Student: The target is an HTH arsR-type domain-containing protein from Leuconostoc.

Target sequence: MDQKLIIETEKIFKLLGNKQRLTILVLLRAHEYTVSEIIDILDMEQSAVSHQLKLLREAQLVQPKREGRKVVYALSDSHVLTLLKNAMDHVEHRLENDI

Starting binder: MTAFQYLKKFLNEADFNAGLRSRLEVLEARGEGDSPRAKELRRQMEKIVKAMIKTAKQYLKAADEEEARAAGIPPNQ

Modelled complex:
Amino acid sequence: MDQKLIIETEKIFKLLGNKQRLTILVLLRAHEYTVSEIIDILDMEQSAVSHQLKLLREAQLVQPKREGRKVVYALSDSHVLTLLKNAMDHVEHRLENDI
Amino acid sequence: MTAFQYLKKFLNEADFNAGLRSRLEVLEARGEGDSPRAKELRRQMEKIVKAMIKTAKQYLKAADEEEARAAGIPPNQ
């Protein structure tokens, strides 16, 4: 039980350590997008976007939703972005106090 | 602006937009989805989404440049 919780927690932090995944997560907090829309917005390779979405979906941070003939992605858990903001606040305070 | 500053801006824009969406959903649940207030909220959300797309690109560009400098890779790689 406790070992699995630690492993899954480490996976979440690892997912946050990639700028493309972070960008996708923050976009999906604001609006639902198809893969094609994310590709167009970020000017990324289709395979790269699909790969990042697969990793995020497997971690249950995003979820696909069928809307008519389209599949859109939506954020399923916003707690991860609060965690990121707290980490950024910590780093900012630390570095502002260094000379 | 640094990549850190662009990411902060990006997250703040997302939070602001989430707040607008929440207010719009309340109006829609009341049957006021076509009210002047609901229309203004949608207009504001559209503007924020456009700003977020710009900020996302600025963040990615700045992050790429800073990583290259940290790794000792010349610009224009």

All structures and binding outcomes here are computed, with no experimental measurement behind them.

How does affinity compare if the binder takes L7->G, A63->E and E67->D?

Tutor: Predicted affinity is far lower. In the parent, L7 rests on target M88, while E67 forms a salt bridge with target K19, which A63 grazes. The variant has no reliable placement, and the blame can't be divided.

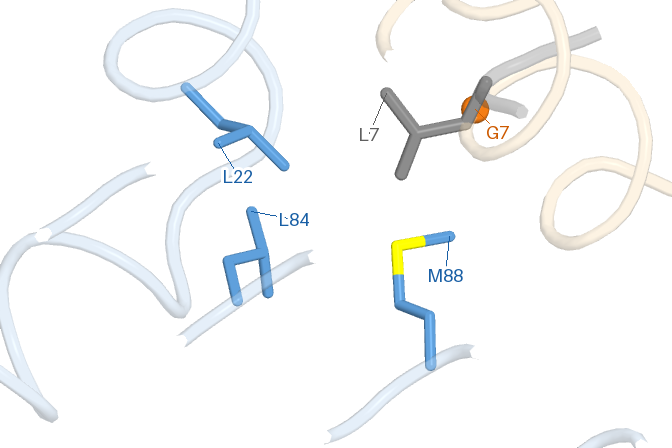
L7->G near target L22, L84 and M88, with the old side chain gray, the new one orange and target residues blue. Throughout, dashed lines are the polar contacts of just the one model drawn; the text counts only contacts that most of the models share.

Student: Does F4->V make the binder stickier?

Tutor: No, it is predicted to be far less sticky. F4, on the first helix, lies against target M88 and E92. Valine probably can't cover the same surface, and no dependable complex emerges.

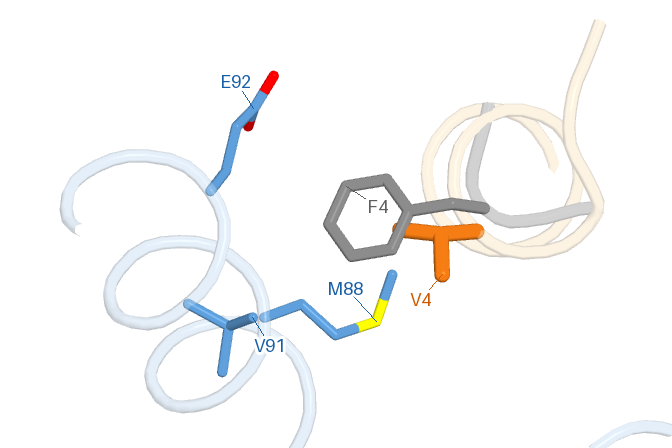
F4->V beside target M88, V91 and E92.

Student: Is the variant with A14->K and K57->H a weaker or stronger partner?

Tutor: Much weaker, by prediction. A14 sits against target R29, and K57 skims target I41. A lysine next to that arginine could bring crowding and repulsion, but it isn't tested alone and the placement is uncertain.

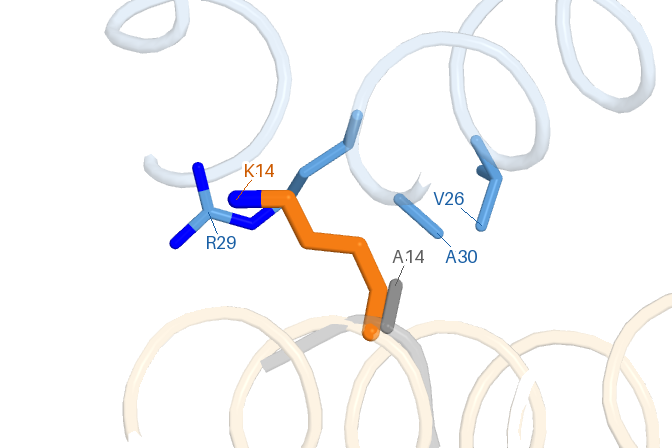
A14->K near target V26, R29 and A30, with the variant laid onto the parent's pose.

Student: What happens to affinity with F10->Y, A18->E and E67->R?

Tutor: Computed affinity falls steeply. F10 covers target T23, V26 and L27, A18 brushes target R29, and E67 pairs with target K19. An added hydroxyl or either charge change might hurt; with no trustworthy pose, the cause stays open.

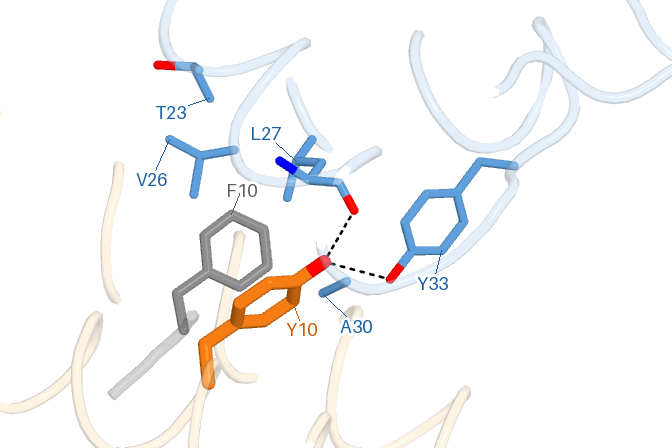
F10->Y among target T23, V26, L27, A30 and Y33.

Student: Is the binder stickier with V49->A?

Tutor: Yes, it is predicted to be stickier, and this variant becomes the parent. Either side chain at this second-helix position only grazes target Y33, so the contacts don't explain the gain.

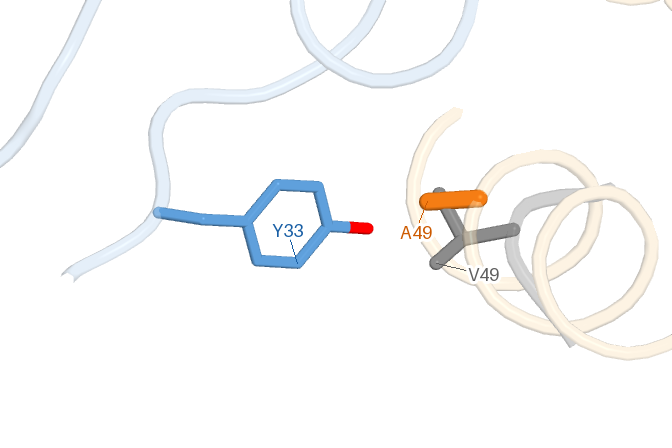
V49->A beside target Y33.

Student: Does M52->I make a weaker or stronger partner?

Tutor: Apparently neither, in the predictions, so the parent stays. Isoleucine keeps methionine's contact with target A30 but loses target V26, while binder A18 settles against target R29. Methionine's reach seems dispensable.

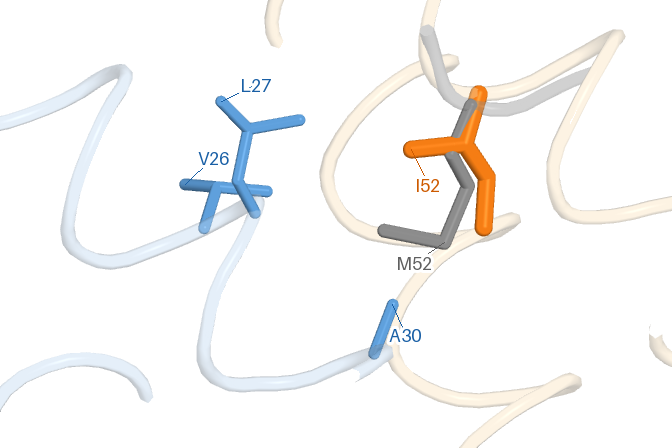
M52->I near target V26, L27 and A30.

Student: Imagine the parent with L7->F, N17->F and Y59->R. How does affinity compare?

Tutor: It is predicted to be far lower. The original residues touch target M88, A30 and K19, respectively. The new rings may crowd the interface, or arginine may repel that lysine, but there is no credible pose to judge from.

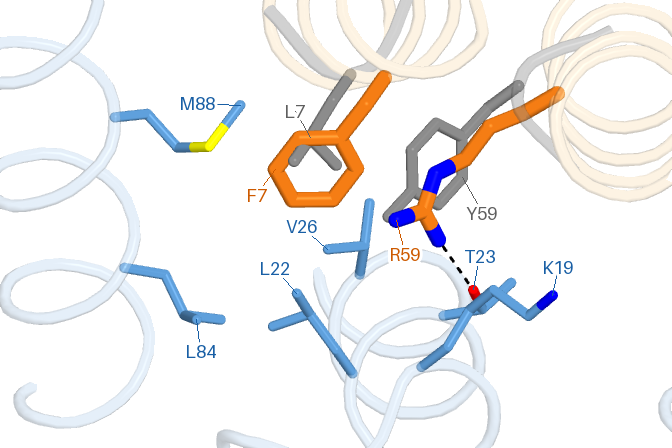
L7->F and Y59->R with target K19, L22, T23, V26, L84 and M88.

Student: Do D15->E and E25->R make it stickier?

Tutor: Yes, modelled binding improves, and both carry forward. D15 forms salt bridges with target R29 and K85; the longer E15 keeps only the first. Binder position 25 has no steady contact before or after. Better geometry or altered overall charge might help, but neither substitution can claim the credit.

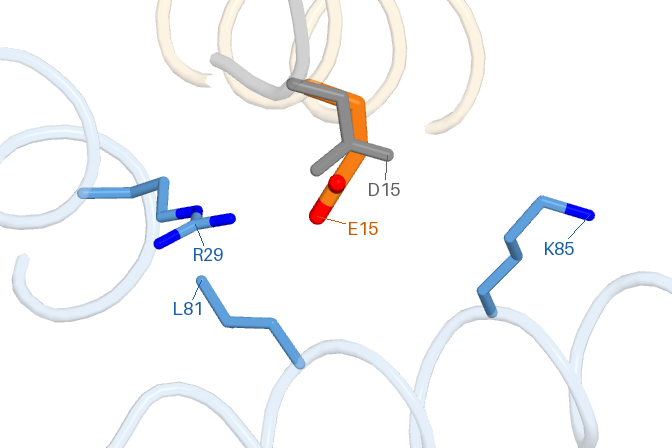
D15->E near target R29, L81 and K85.

Student: Is the L60->R variant weaker or stronger?

Tutor: Much weaker, the prediction suggests. L60 leans on target K19. Arginine instead hydrogen-bonds to the backbone of target L42 and D43. Despite gains elsewhere, binder M52, K57 and Y59 lose contact with target V26, I41 and K19, respectively. New polar bonds seem a poor trade for second-helix packing.

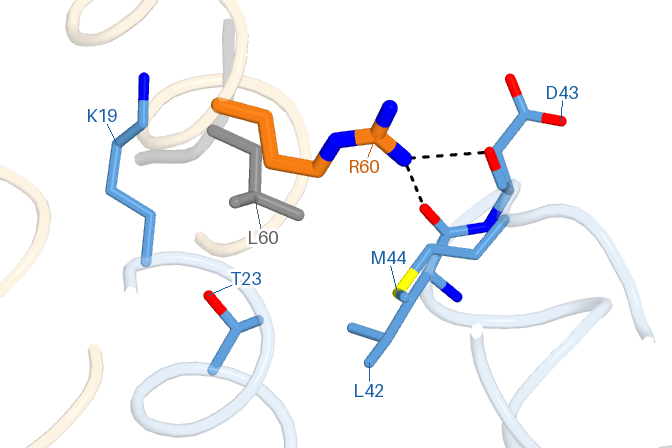
L60->R among target K19, T23, L42, D43 and M44.

Student: Where does affinity land with E13->Q, A14->S and N17->H?

Tutor: Predicted affinity is roughly unchanged, and none is kept. S14 adds a hydrogen bond to target R29, but binder E15 loses its salt bridge there, perhaps cancelling the benefit. H17 preserves asparagine's hydrogen bond to the backbone of target A30, and binder position 13 stays unengaged.

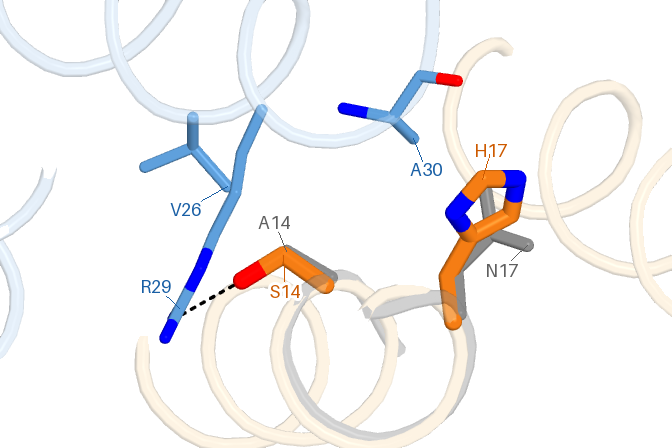
A14->S and N17->H beside target V26, R29 and A30.

Student: Does K8->T add stickiness?

Tutor: No, computed binding is far weaker. K8 lies along target E92 and forms a salt bridge with it. Short, uncharged threonine merely brushes target M88. Binder L11 gains contact with that methionine, apparently too little to compensate.

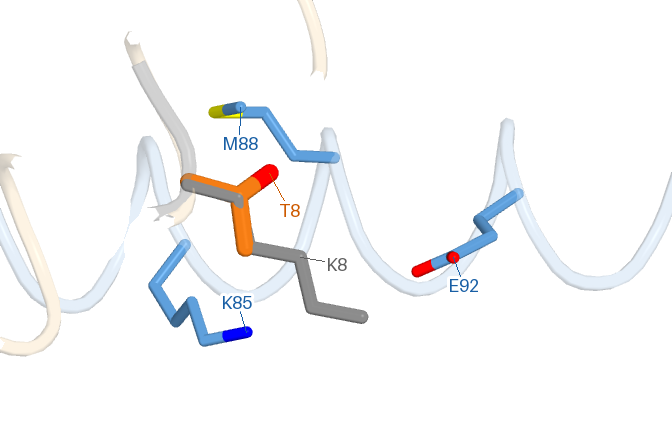
K8->T near target K85, M88 and E92.

Student: Weaker or stronger with F10->H, N17->V and E67->K?

Tutor: Neither, by prediction, so the parent stands. H10 holds target V26 and L27 but loses T23, V17 gives up the hydrogen bond to target A30, and K67 leaves target K19. New packing may compensate: binder M52 and A56 meet target L27, and binder L60 meets target L42.

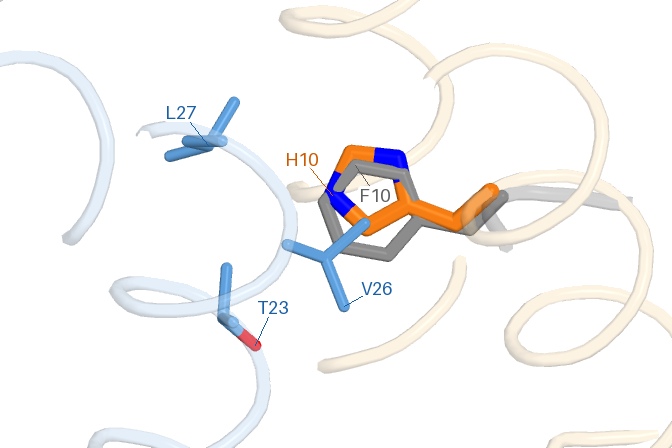
F10->H beside target T23, V26 and L27.

Student: How does affinity respond to F4->L, D64->I and E67->H?

Tutor: It is expected to be far lower, with no reliable pose. The ring against target M88 and E92 goes, along with both acids that pair with target K19. That fits the F4->V result, though the charge losses may matter too.

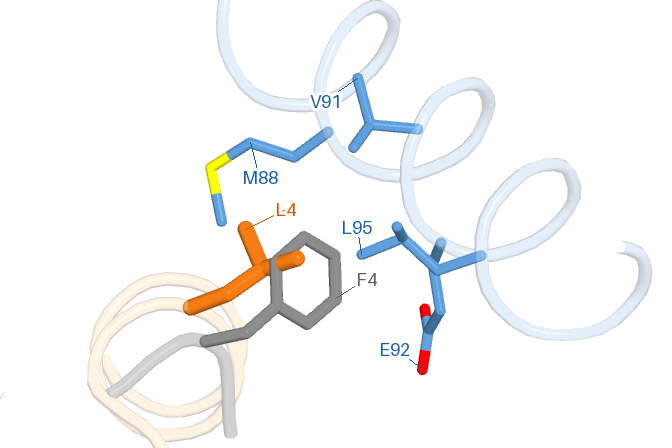
F4->L near target M88, V91, E92 and L95.

Student: Is a variant with A14->Y and A63->W stickier?

Tutor: No, far less sticky in the predictions. These alanines fit against target R29 and K19, respectively. Large rings plausibly overfill one or both sites, although no convincing complex is available to show it.

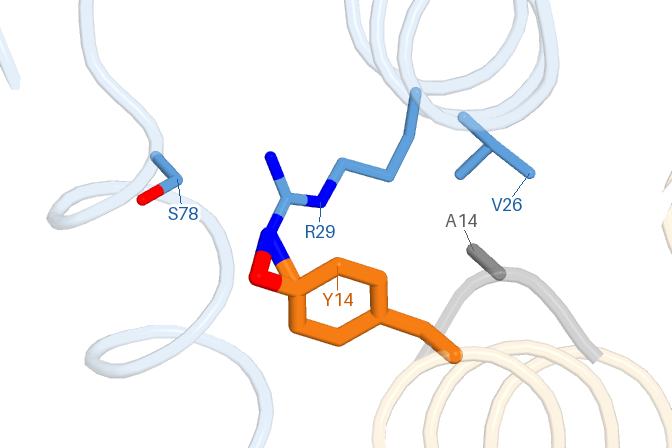
A14->Y near target V26, R29 and S78.

Student: Do L11->S, E15->Q and I53->R weaken or strengthen the partnership?

Tutor: They greatly weaken predicted binding. S11 loses leucine's packing on target L84 and K85, and Q15 loses the salt bridge to target R29. R53 trades target I41 for D40 and D43. The binder shifts, and its N17 leaves target A30, so the new contacts seem to cost the original fit.

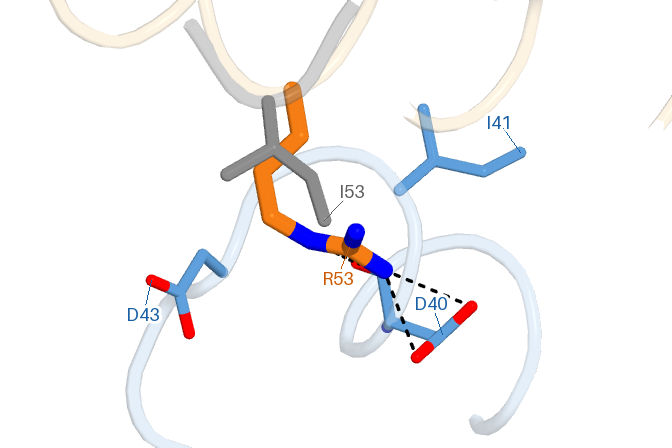
I53->R near target D40, I41 and D43, with the old binder laid onto the new pose.

Student: And how does affinity compare with A38->G, M52->A and I53->V?

Tutor: Predicted affinity is higher, making this the parent. A52 only skims target A30, V53 retains target I41, and binder position 38 has no steady contact. Binder A14 gains target V26 and A30, and binder E15 now also packs against target R29. Smaller side chains may let the first helix settle closer, though no substitution is isolated.

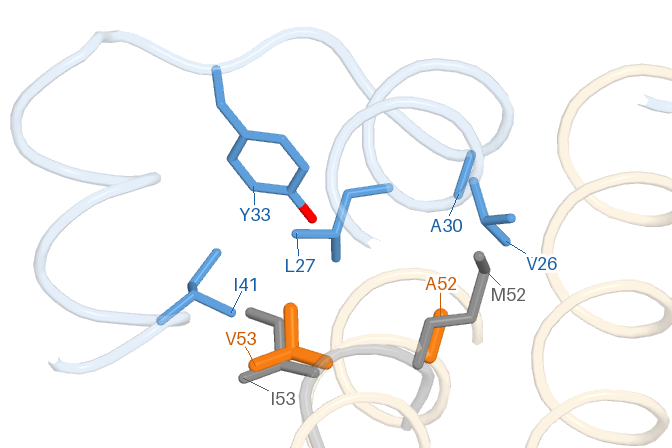
I53->V and M52->A with target V26, L27, A30, Y33 and I41.

Student: Do A56->L and E67->K make it stickier?

Tutor: No, it is modelled as far less sticky. L56 presses on target T23, L27 and L42, and K67 loses the salt bridge to target K19. Binder F10 and L60 lose target T23 and K19, respectively. Since E67->K is tolerated in an earlier combination, leucine acting as a wedge is plausible but unproven.

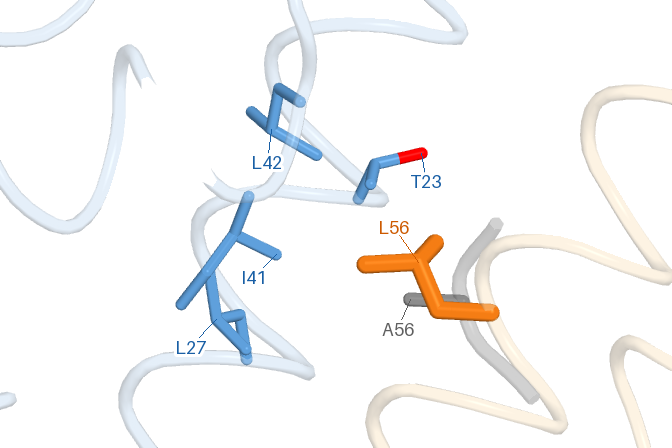
A56->L among target T23, L27, I41 and L42.

Student: Is the variant with V53->K and A56->S weaker or stronger?

Tutor: Much weaker, it appears from the prediction. K53 and S56 hydrogen-bond to the target backbone at I41 and D43, respectively, but the binder moves and its L11 loses target L84 and K85. As with I53->R, a long cation here accompanies a shift, though neither comes alone.

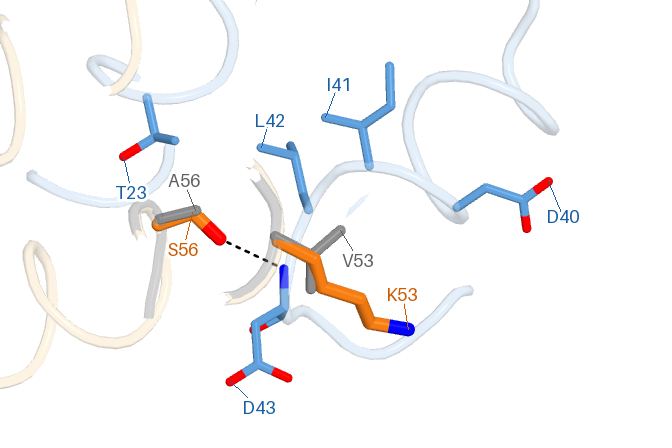
V53->K and A56->S near target T23, D40, I41, L42 and D43, with the old binder laid onto the new pose.

Student: What does R21->L do to affinity?

Tutor: Predicted affinity is comparable, and the parent stays. R21 hydrogen-bonds to the backbone of target R29 and A30, whereas leucine makes no lasting contact. Those bonds seem to add little.

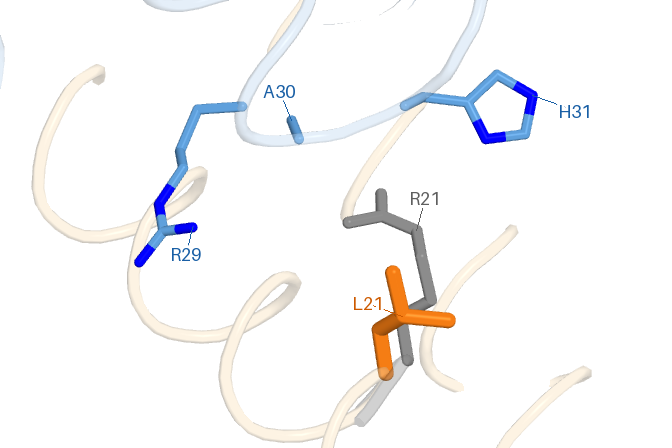
R21->L beside target R29, A30 and H31.

Student: Which design ranks best overall?

Tutor: The one carrying D15->E, E25->R, A38->G, V49->A, M52->A and I53->V. Its predicted binding is far better than the starting binder's, with a confidently modelled interface.

Its sequence: MTAFQYLKKFLNEAEFNAGLRSRLRVLEARGEGDSPRGKELRRQMEKIAKAAVKTAKQYLKAADEEEARAAGIPPNQ

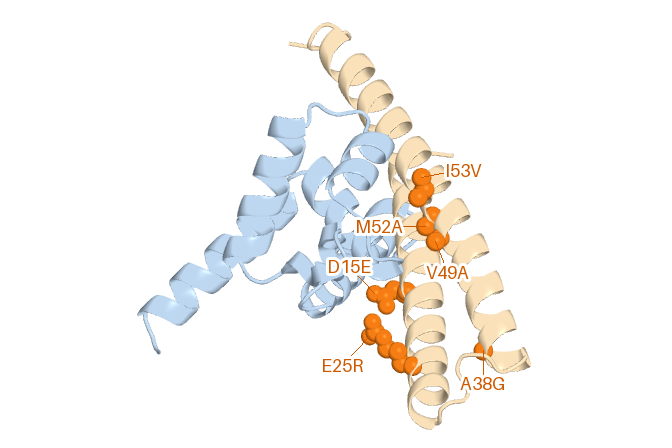
The final complex, with the target pale blue, the binder pale orange and side chains that differ from the start as orange spheres.

Student: So what does this target want from a binder?

Tutor: On the binder's first helix, the predictions favor aromatic F4 against target M88 and E92, and long, positive K8 pairing with that glutamate. Hydrophobic L7, F10 and L11 cover target M88, V26, L27 and L84, though their evidence comes from combined substitutions. Beside target R29, they favor a small residue at binder position 14 and an acid at 15.

On the second helix, they favor nonpolar L60 against target K19, which binder Y59, A63, D64 and E67 also surround. Compact side chains suit binder positions 49, 52, 53 and 56. The predictions argue against trimming F4 or K8 and against arginine at 60, and less directly against bulk at 14, 56 or 63 and long cations at 53. Extra hydrogen bonds don't appear to pay when they displace existing packing.